Researcher: The target is a bacterial KTSC domain-containing protein. Its site is a surface of strands, with adjoining loops and part of a helix, and the binder is a nanobody.

Target: MNAAQQVCMTDSVGKALFSVHDGGVIRMLYGNGEDYFAVCHYLDESYAEIDGVRYAVREFARRMEQNKISYTPA

Starting nanobody: EVQLVESGGGLVQPGGSLTLSCAASGSTFSIYVMAWYRQAPGKKRELVAGIATGGTTVYMDSVKGRFTISRDNAKNSVYLQMNSLRAEDTAVYYCAARPRGRLDTQYWGQGTLVTVSS

The predicted pose of the binder on its target:
């Protein structure tokens, strides 16, 4: 039986924060109190498809930090 | 850009049901991640339910099992079926649309009031 694939979310320097299953949802919280959601798909150990866009997970984290957006498991 | 118009709000007794609708115009509907938010007096606006372009849904914990979001791309519409309504569900409900892949742009409707009261 193959192990389940997980999107391993990190901060911009690669520190592990949490994991979500392929097709799982994260919430993104903006400084103004607005929250959004995004569907995440596993691609490989370092890459995920987040909201339909391919990211290196660390680059996603950097973009969120630059915009002061926090993110958590839904 | 997209214009959104909500409808279906009203006064309902606890335990009752209500269906909210949101009609979209002015842009290609199928590219939008759609969501319902609500804002109660004195509180910040919060995500209630969302539906992605591929159909994946998300719900806040307090509404899971009671609310169902759906979309009909042919009718440029998104719906929120609300069952087992409670007093704490009283709020102005807003339809929101965000182009998939865009995390800095969200469009809002004018809101529709839902009041749950005996």
């Amino acid at each position: 039986m193959n192990a389940a694939q997980q999107v391993c979310m990190t901060d911009s320097v690669g520190k592990a924060l949490f994991s979500v299953h392929d097709g799982g949802v994260i919430r993104m919280l903006y400084g103004n109190g607005e929250d959004y959601f995004a569907v995440c798909h596993y691609l490989d150990e370092s890459y995920a498809e987040i909201d339909g866009v391919r990211y290196a997970v660390r680059e996603f984290a950097r973009r969120m930090e630059q915009n002061k957006i926090s993110y958590t498991p839904a | 850009e997209v214009q959104l118009v909500e409808s279906g709000g009203g006064l309902v007794q606890p335990g009752g049901s209500l269906t909210l609708s949101c009609a979209a115009s002015g842009s290609t509907f199928s590219i939008y991640v759609m969501a319902w938010y609500r804002q109660a007096p004195g509180k910040k606006r919060e995500l209630v339910a969302g539906i992605a372009t591929g159909g994946t849904t998300v719900y806040m914990d307090s509404v899971k099992g009671r609310f169902t979001i759906s979309r009909d791309n042919a009718k440029n519409s998104v719906y929120l079926q609300m069952n087992s309504l409670r007093a704490e569900d009283t709020a102005v409900y807003y339809c929101a649309a965000r182009p998939r892949g865009r995390l800095d742009t969200q469009y809002w409707g004018q809101g529709t009031l839902v009041t749950v009261s005996s």

Modeller: Every structure and binding effect discussed here is a computational prediction, not a measurement. Numbering runs sequentially along each chain, without an antibody scheme. Each round makes replacements in the parent sequence, the best nanobody so far.

Researcher: Start with R102K and D104Y in CDR3. Arg102 grazes target Asp51, and Asp104 grazes target Tyr30.

Modeller: The pair is computed to be favorable, and both enter the parent sequence. Lys102 brushes target Asp51 and Arg63, and Tyr104 brushes target Tyr36. A ring may suit these aromatic surroundings better than a carboxylate, though this round cannot apportion credit.

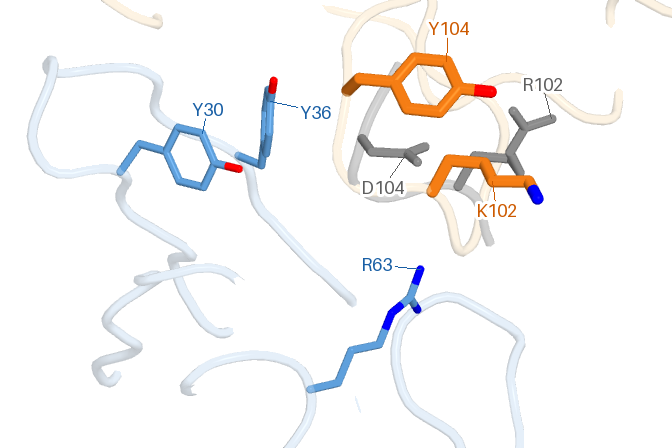
D104Y and R102K, with old side chains in gray, new ones in orange, and target Tyr30, Tyr36 and Arg63 in blue. In every panel, a dashed line is a polar contact in that particular model; only those that persist from model to model count as bonds in the text.

Researcher: What about R98L? In CDR3, Arg98 lies against target Tyr36, hydrogen-bonds to the Phe37 backbone and forms a salt bridge with Asp51.

Modeller: It is expected to reduce affinity sharply, and no reliable pose emerges. Leucine can supply neither polar interaction, which probably explains the loss.

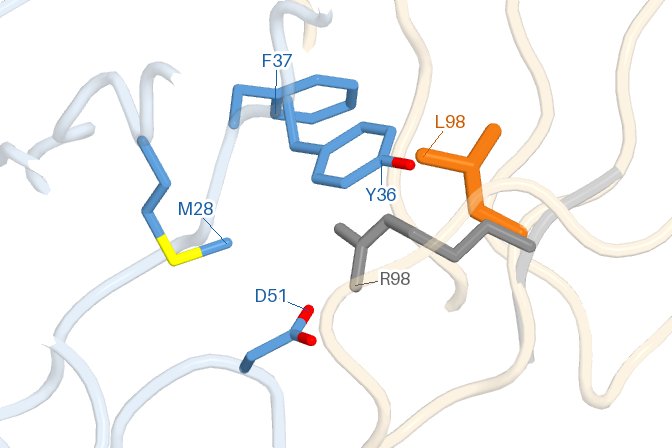
R98L laid onto the parent's pose, with target Met28, Tyr36, Phe37 and Asp51.

Researcher: And T56Y, where Thr56 in CDR2 rests on target Val39?

Modeller: That is predicted to be very harmful, leaving the nanobody's placement uncertain. A large ring may not fit where the small threonine sits.

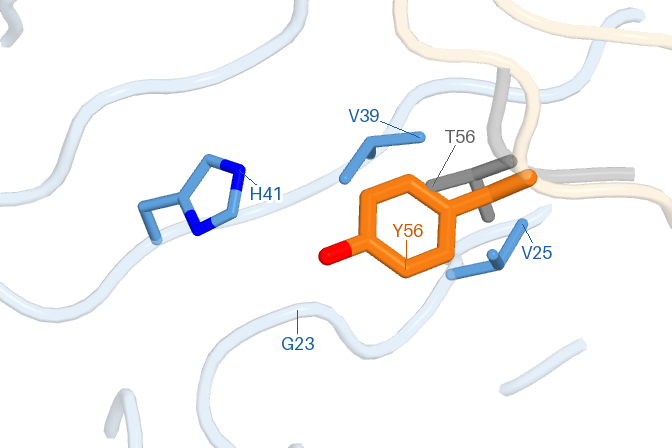
T56Y with target Gly23, Val25, Val39 and His41.

Researcher: Take G50M with L103Y. Gly50 in CDR2 skims target Phe37, while Leu103 in CDR3 nestles against target Arg63, Met64, Asn67 and Ile69.

Modeller: Together they are expected to hurt badly. Binder Met50, Leu47 and Met60 gather on target Phe37, while binder Val33 leaves it. Tyr103 keeps only target Met64 and Ile69. Added bulk at either position may shift the fit.

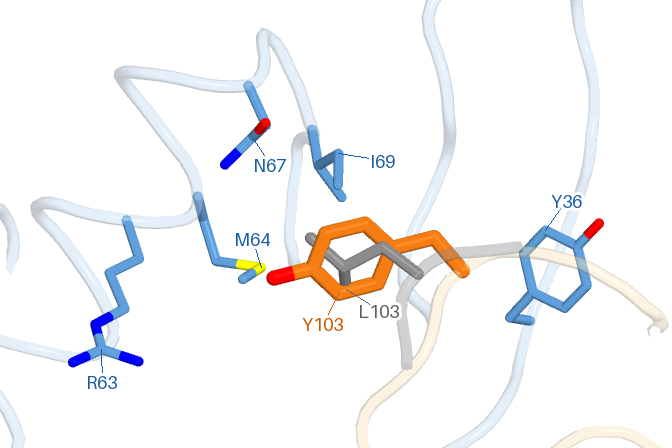
L103Y with target Tyr36, Arg63, Met64, Asn67 and Ile69.

Researcher: Suppose G50M comes with G101K instead. The backbone of Gly101 in CDR3 hydrogen-bonds to target Asp51 and Arg63.

Modeller: This is computed to be strongly unfavorable, with no dependable complex. A side chain could distort the loop at 101 or crowd the interface at 50, and the two effects cannot be separated.

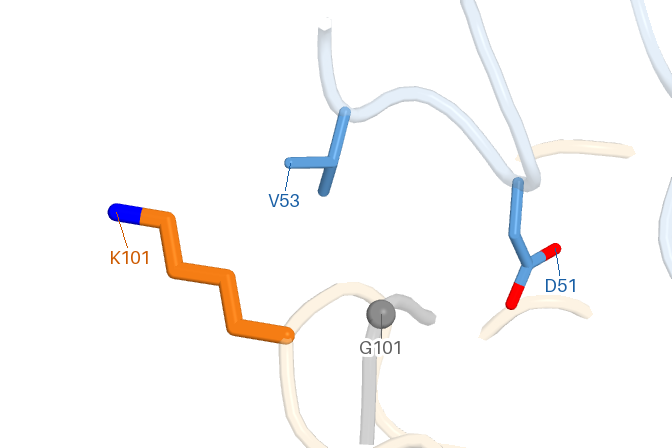
G101K with target Asp51 and Val53.

Researcher: How do R100H and K102R fare? Arg100 in CDR3 leans on target Gly52, and Lys102 lightly touches target Asp51 and Arg63.

Modeller: They are expected to reduce affinity. His100 hydrogen-bonds to the backbone of target Asp51 and Gly52, and Arg102 only grazes Asp51. The contacts do not explain the decline, though losing positive charge near that aspartate might contribute.

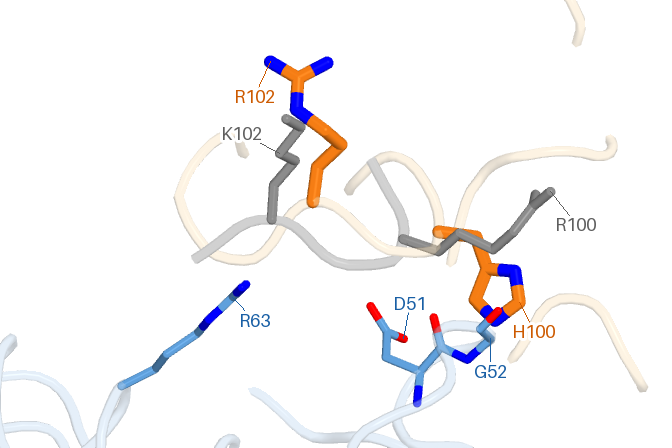
R100H and K102R with target Asp51, Gly52 and Arg63.

Researcher: Next are V58A and R100Y. Val58 in CDR2 covers target Val25 and Phe37, and Arg100 meets target Gly52.

Modeller: The combination is predicted to be very harmful, and its pose is unresolved. Alanine may leave the hydrophobic patch poorly covered, while tyrosine removes a charge beside the target's acidic loop.

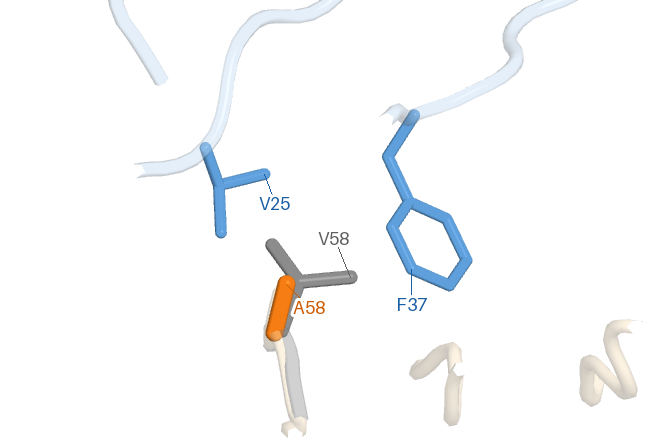
V58A laid onto the parent's pose, with target Val25 and Phe37.

Researcher: What of L103E with Y104W? Leu103 sits against the target's helix and Ile69, and Tyr104 brushes target Tyr36.

Modeller: They are expected to hurt severely. No convincing arrangement appears. Burying a charge beside target Met64 and Ile69 is probably costly, although tryptophan's bulk could also matter.

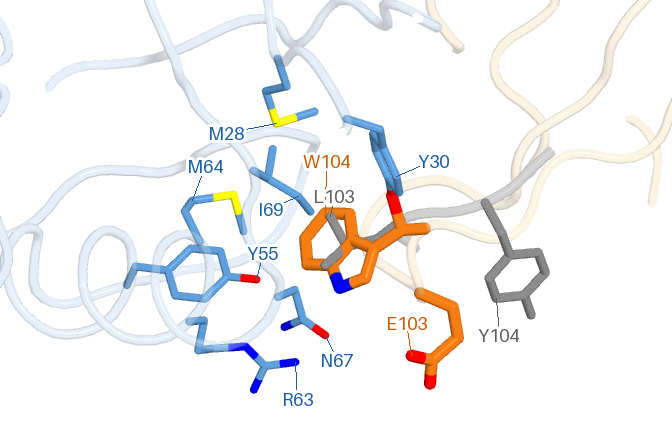
Y104W and L103E with target residues including Met28, Tyr30, Met64 and Ile69.

Researcher: Consider R98Y and P99G. Arg98 holds target Tyr36, Phe37 and Asp51, whereas its neighbor Pro99 has no lasting target contact.

Modeller: This round is computed to be highly unfavorable and gives no trustworthy pose. Tyrosine cannot make the salt bridge, and glycine may loosen a loop that proline stiffens.

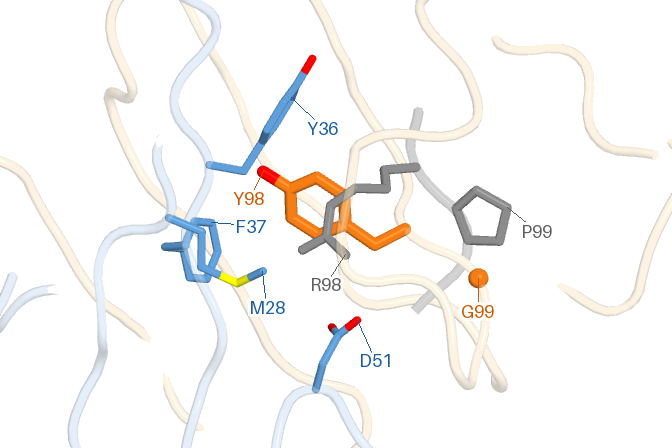
R98Y and P99G with target Met28, Tyr36, Phe37 and Asp51.

Researcher: Y104D restores the original aspartate where Tyr104 just reaches target Tyr36. What happens?

Modeller: The reversal is predicted to be harmful. Asp104 makes no persistent contact. Since Lys102 stays, this isolates a benefit from tyrosine, perhaps through its light aromatic contact or the absence of a negative charge.

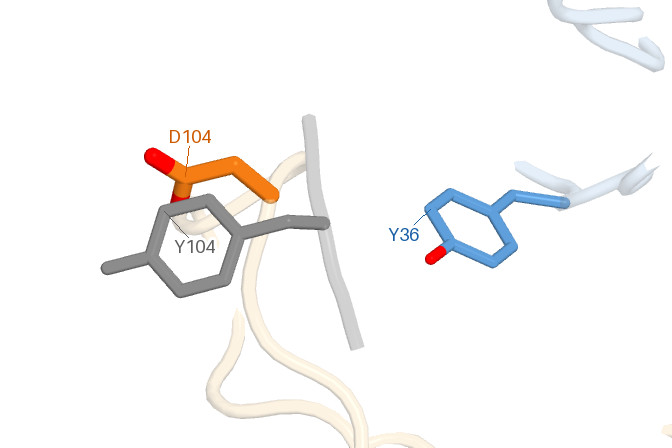
Y104D with target Tyr36.

Researcher: Then V58M, replacing the valine that lies on target Val25 and Phe37?

Modeller: It is expected to enhance affinity, and Met58 joins the parent sequence. It keeps both contacts and reaches target Arg27, which binder Met60 now touches too. A longer, flexible nonpolar chain seems to cover these strands more fully.

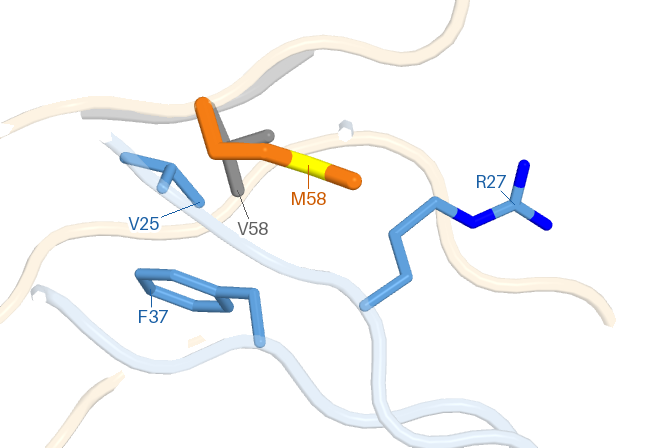
V58M with target Val25, Arg27 and Phe37.

Researcher: What does M58E do, given that Met58 spans target Val25, Arg27 and Phe37?

Modeller: It is computed to be strongly unfavorable. Glu58 still meets target Val25 and Phe37 and forms a salt bridge with Arg27, but binder Met60 loses that arginine and CDR3 contacts shift. The ion pair probably cannot repay stripping water from a carboxylate on a hydrophobic patch.

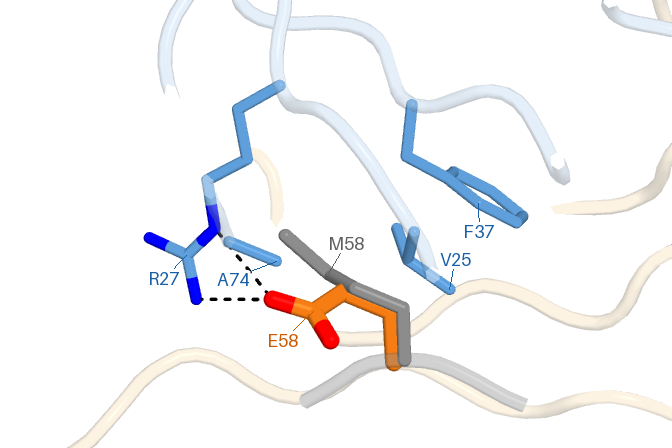
M58E with target Val25, Arg27 and Phe37.

Researcher: Now R98H and Y104F. Arg98 bonds to target Asp51 and Phe37 while lying on Tyr36, and Tyr104 skims target Tyr30 and Tyr36.

Modeller: These are expected to hurt. His98 retains only a hydrogen bond to target Asp51, while Phe104 settles on target Tyr30 and Ile69. Short, mostly neutral histidine may give up more than the new packing returns.

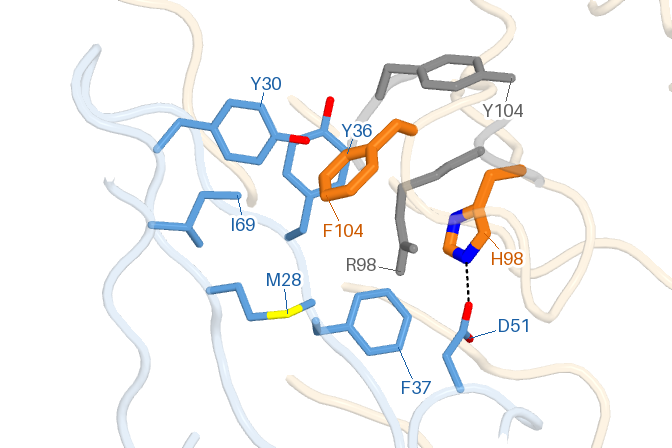
R98H and Y104F with target residues including Tyr30, Tyr36, Asp51 and Ile69.

Researcher: And T56L with M58E? Thr56 contacts target Val39, and Met58 covers target Val25, Arg27 and Phe37.

Modeller: The pair is expected to reduce affinity greatly, with no settled pose. Glu58 alone is already predicted to be very harmful, so leucine's share is unknown.

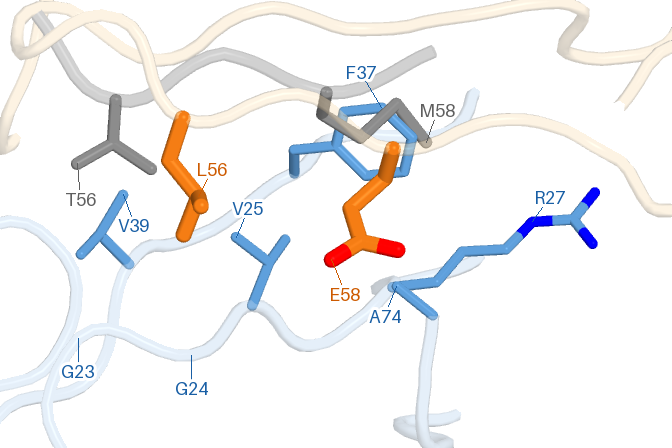
M58E and T56L with target residues including Val25, Arg27, Phe37 and Val39.

Researcher: How about L103Y alone? Leu103 touches target Arg63, Met64, Asn67 and Ile69, and its backbone hydrogen-bonds to target Tyr30.

Modeller: It is predicted to be harmful. Tyr103 lies against target Met28, Tyr30, Met64 and Ile69, but loses the hydrogen bond and the contacts with Arg63 and Asn67. The larger ring apparently reseats the loop.

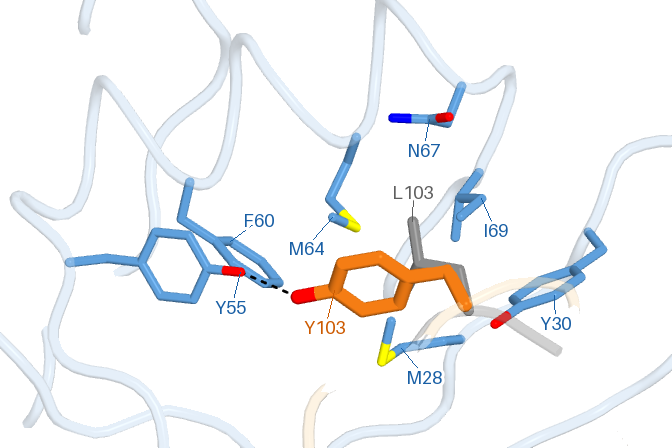
L103Y with target residues including Met28, Tyr30, Met64 and Ile69.

Researcher: What about M34Y in CDR1, where Met34 hardly reaches target Phe37?

Modeller: That is predicted to be harmless but no real gain, so the parent sequence keeps Met34. Tyr34 is equally peripheral. Changes elsewhere may cancel: binder Arg45 gains a hydrogen bond to the target's backbone, while binder Arg98 loses one.

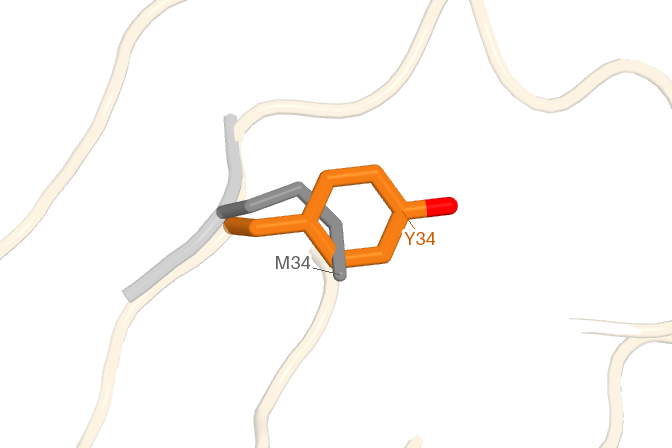
M34Y, with no target residue close enough to be drawn.

Researcher: Take A52W and Y104L. Ala52 in CDR2 grazes target Phe37 and Val39, and Tyr104 grazes target Tyr30 and Tyr36.

Modeller: The result is computed to be unfavorable. Trp52 presses on target Val39 and hydrogen-bonds to Asp51, and Leu104 meets target Tyr30. However, binder Leu103 loses target Arg63, Asn67 and Ile69, which may outweigh those gains.

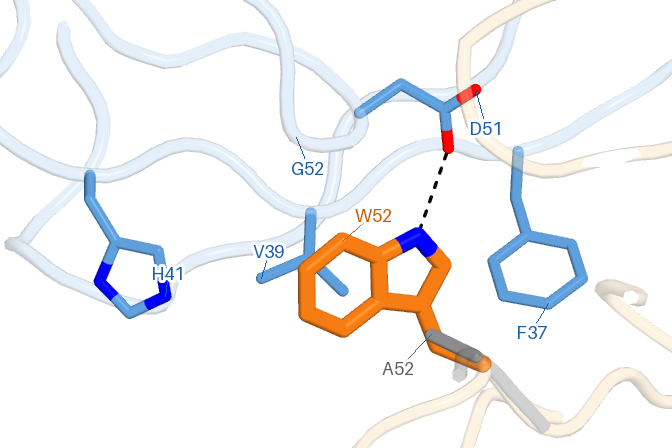
A52W with target residues including Phe37, Val39 and Asp51.

Researcher: And R98L with Y104N? Arg98 engages target Tyr36, Phe37 and Asp51, with Tyr104 at the edge of target Tyr30 and Tyr36.

Modeller: They are expected to hurt greatly, and no credible pose results. This matches R98L alone, so it says little about asparagine.

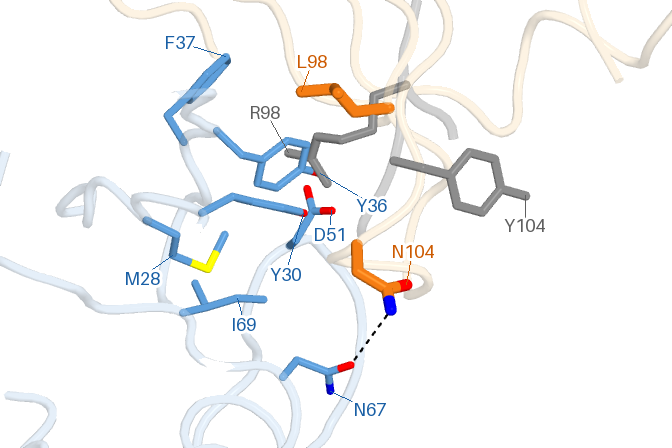
R98L and Y104N with target residues including Tyr30, Tyr36, Phe37 and Asp51.

Researcher: Which design comes out best overall?

Modeller: The one carrying V58M, R102K and D104Y. Together they are expected to enhance affinity greatly over the start, and the predicted interface is moderately confident.

Final nanobody: EVQLVESGGGLVQPGGSLTLSCAASGSTFSIYVMAWYRQAPGKKRELVAGIATGGTTMYMDSVKGRFTISRDNAKNSVYLQMNSLRAEDTAVYYCAARPRGKLYTQYWGQGTLVTVSS

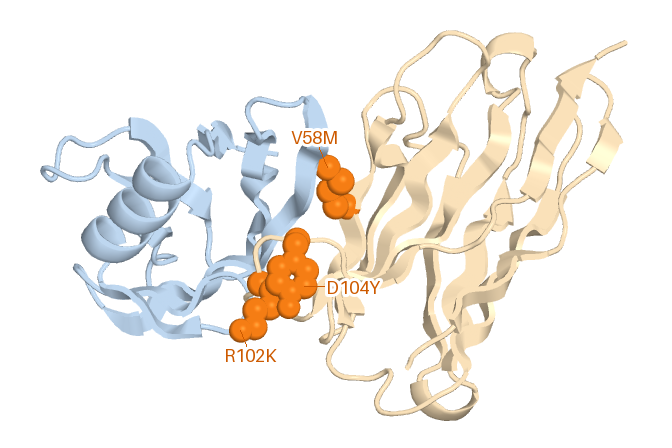
The final complex, with the target pale blue, the binder pale orange and side chains that differ from the start as orange spheres.

Researcher: So what does this target want from a binder?

Modeller: The predictions favor arginine at binder position 98, linking target Tyr36, the Phe37 backbone and Asp51; every variant without it fares worse. They also favor a long nonpolar side chain at 58, with methionine spanning target Val25, Arg27 and Phe37. In CDR3, they prefer leucine at 103 against the target's helix and Ile69, and tyrosine over aspartate at 104. Binder Gly101 supplies backbone hydrogen bonds, though its value, like that of Arg100 and Lys102, is not isolated.

They disfavor glutamate at 58, even with a salt bridge, and tyrosine at 56 or 103. Paired replacements also suggest avoiding charge at 103 and bulk at 50 or 52. Added contacts are expected to help most when the existing ones stay in place.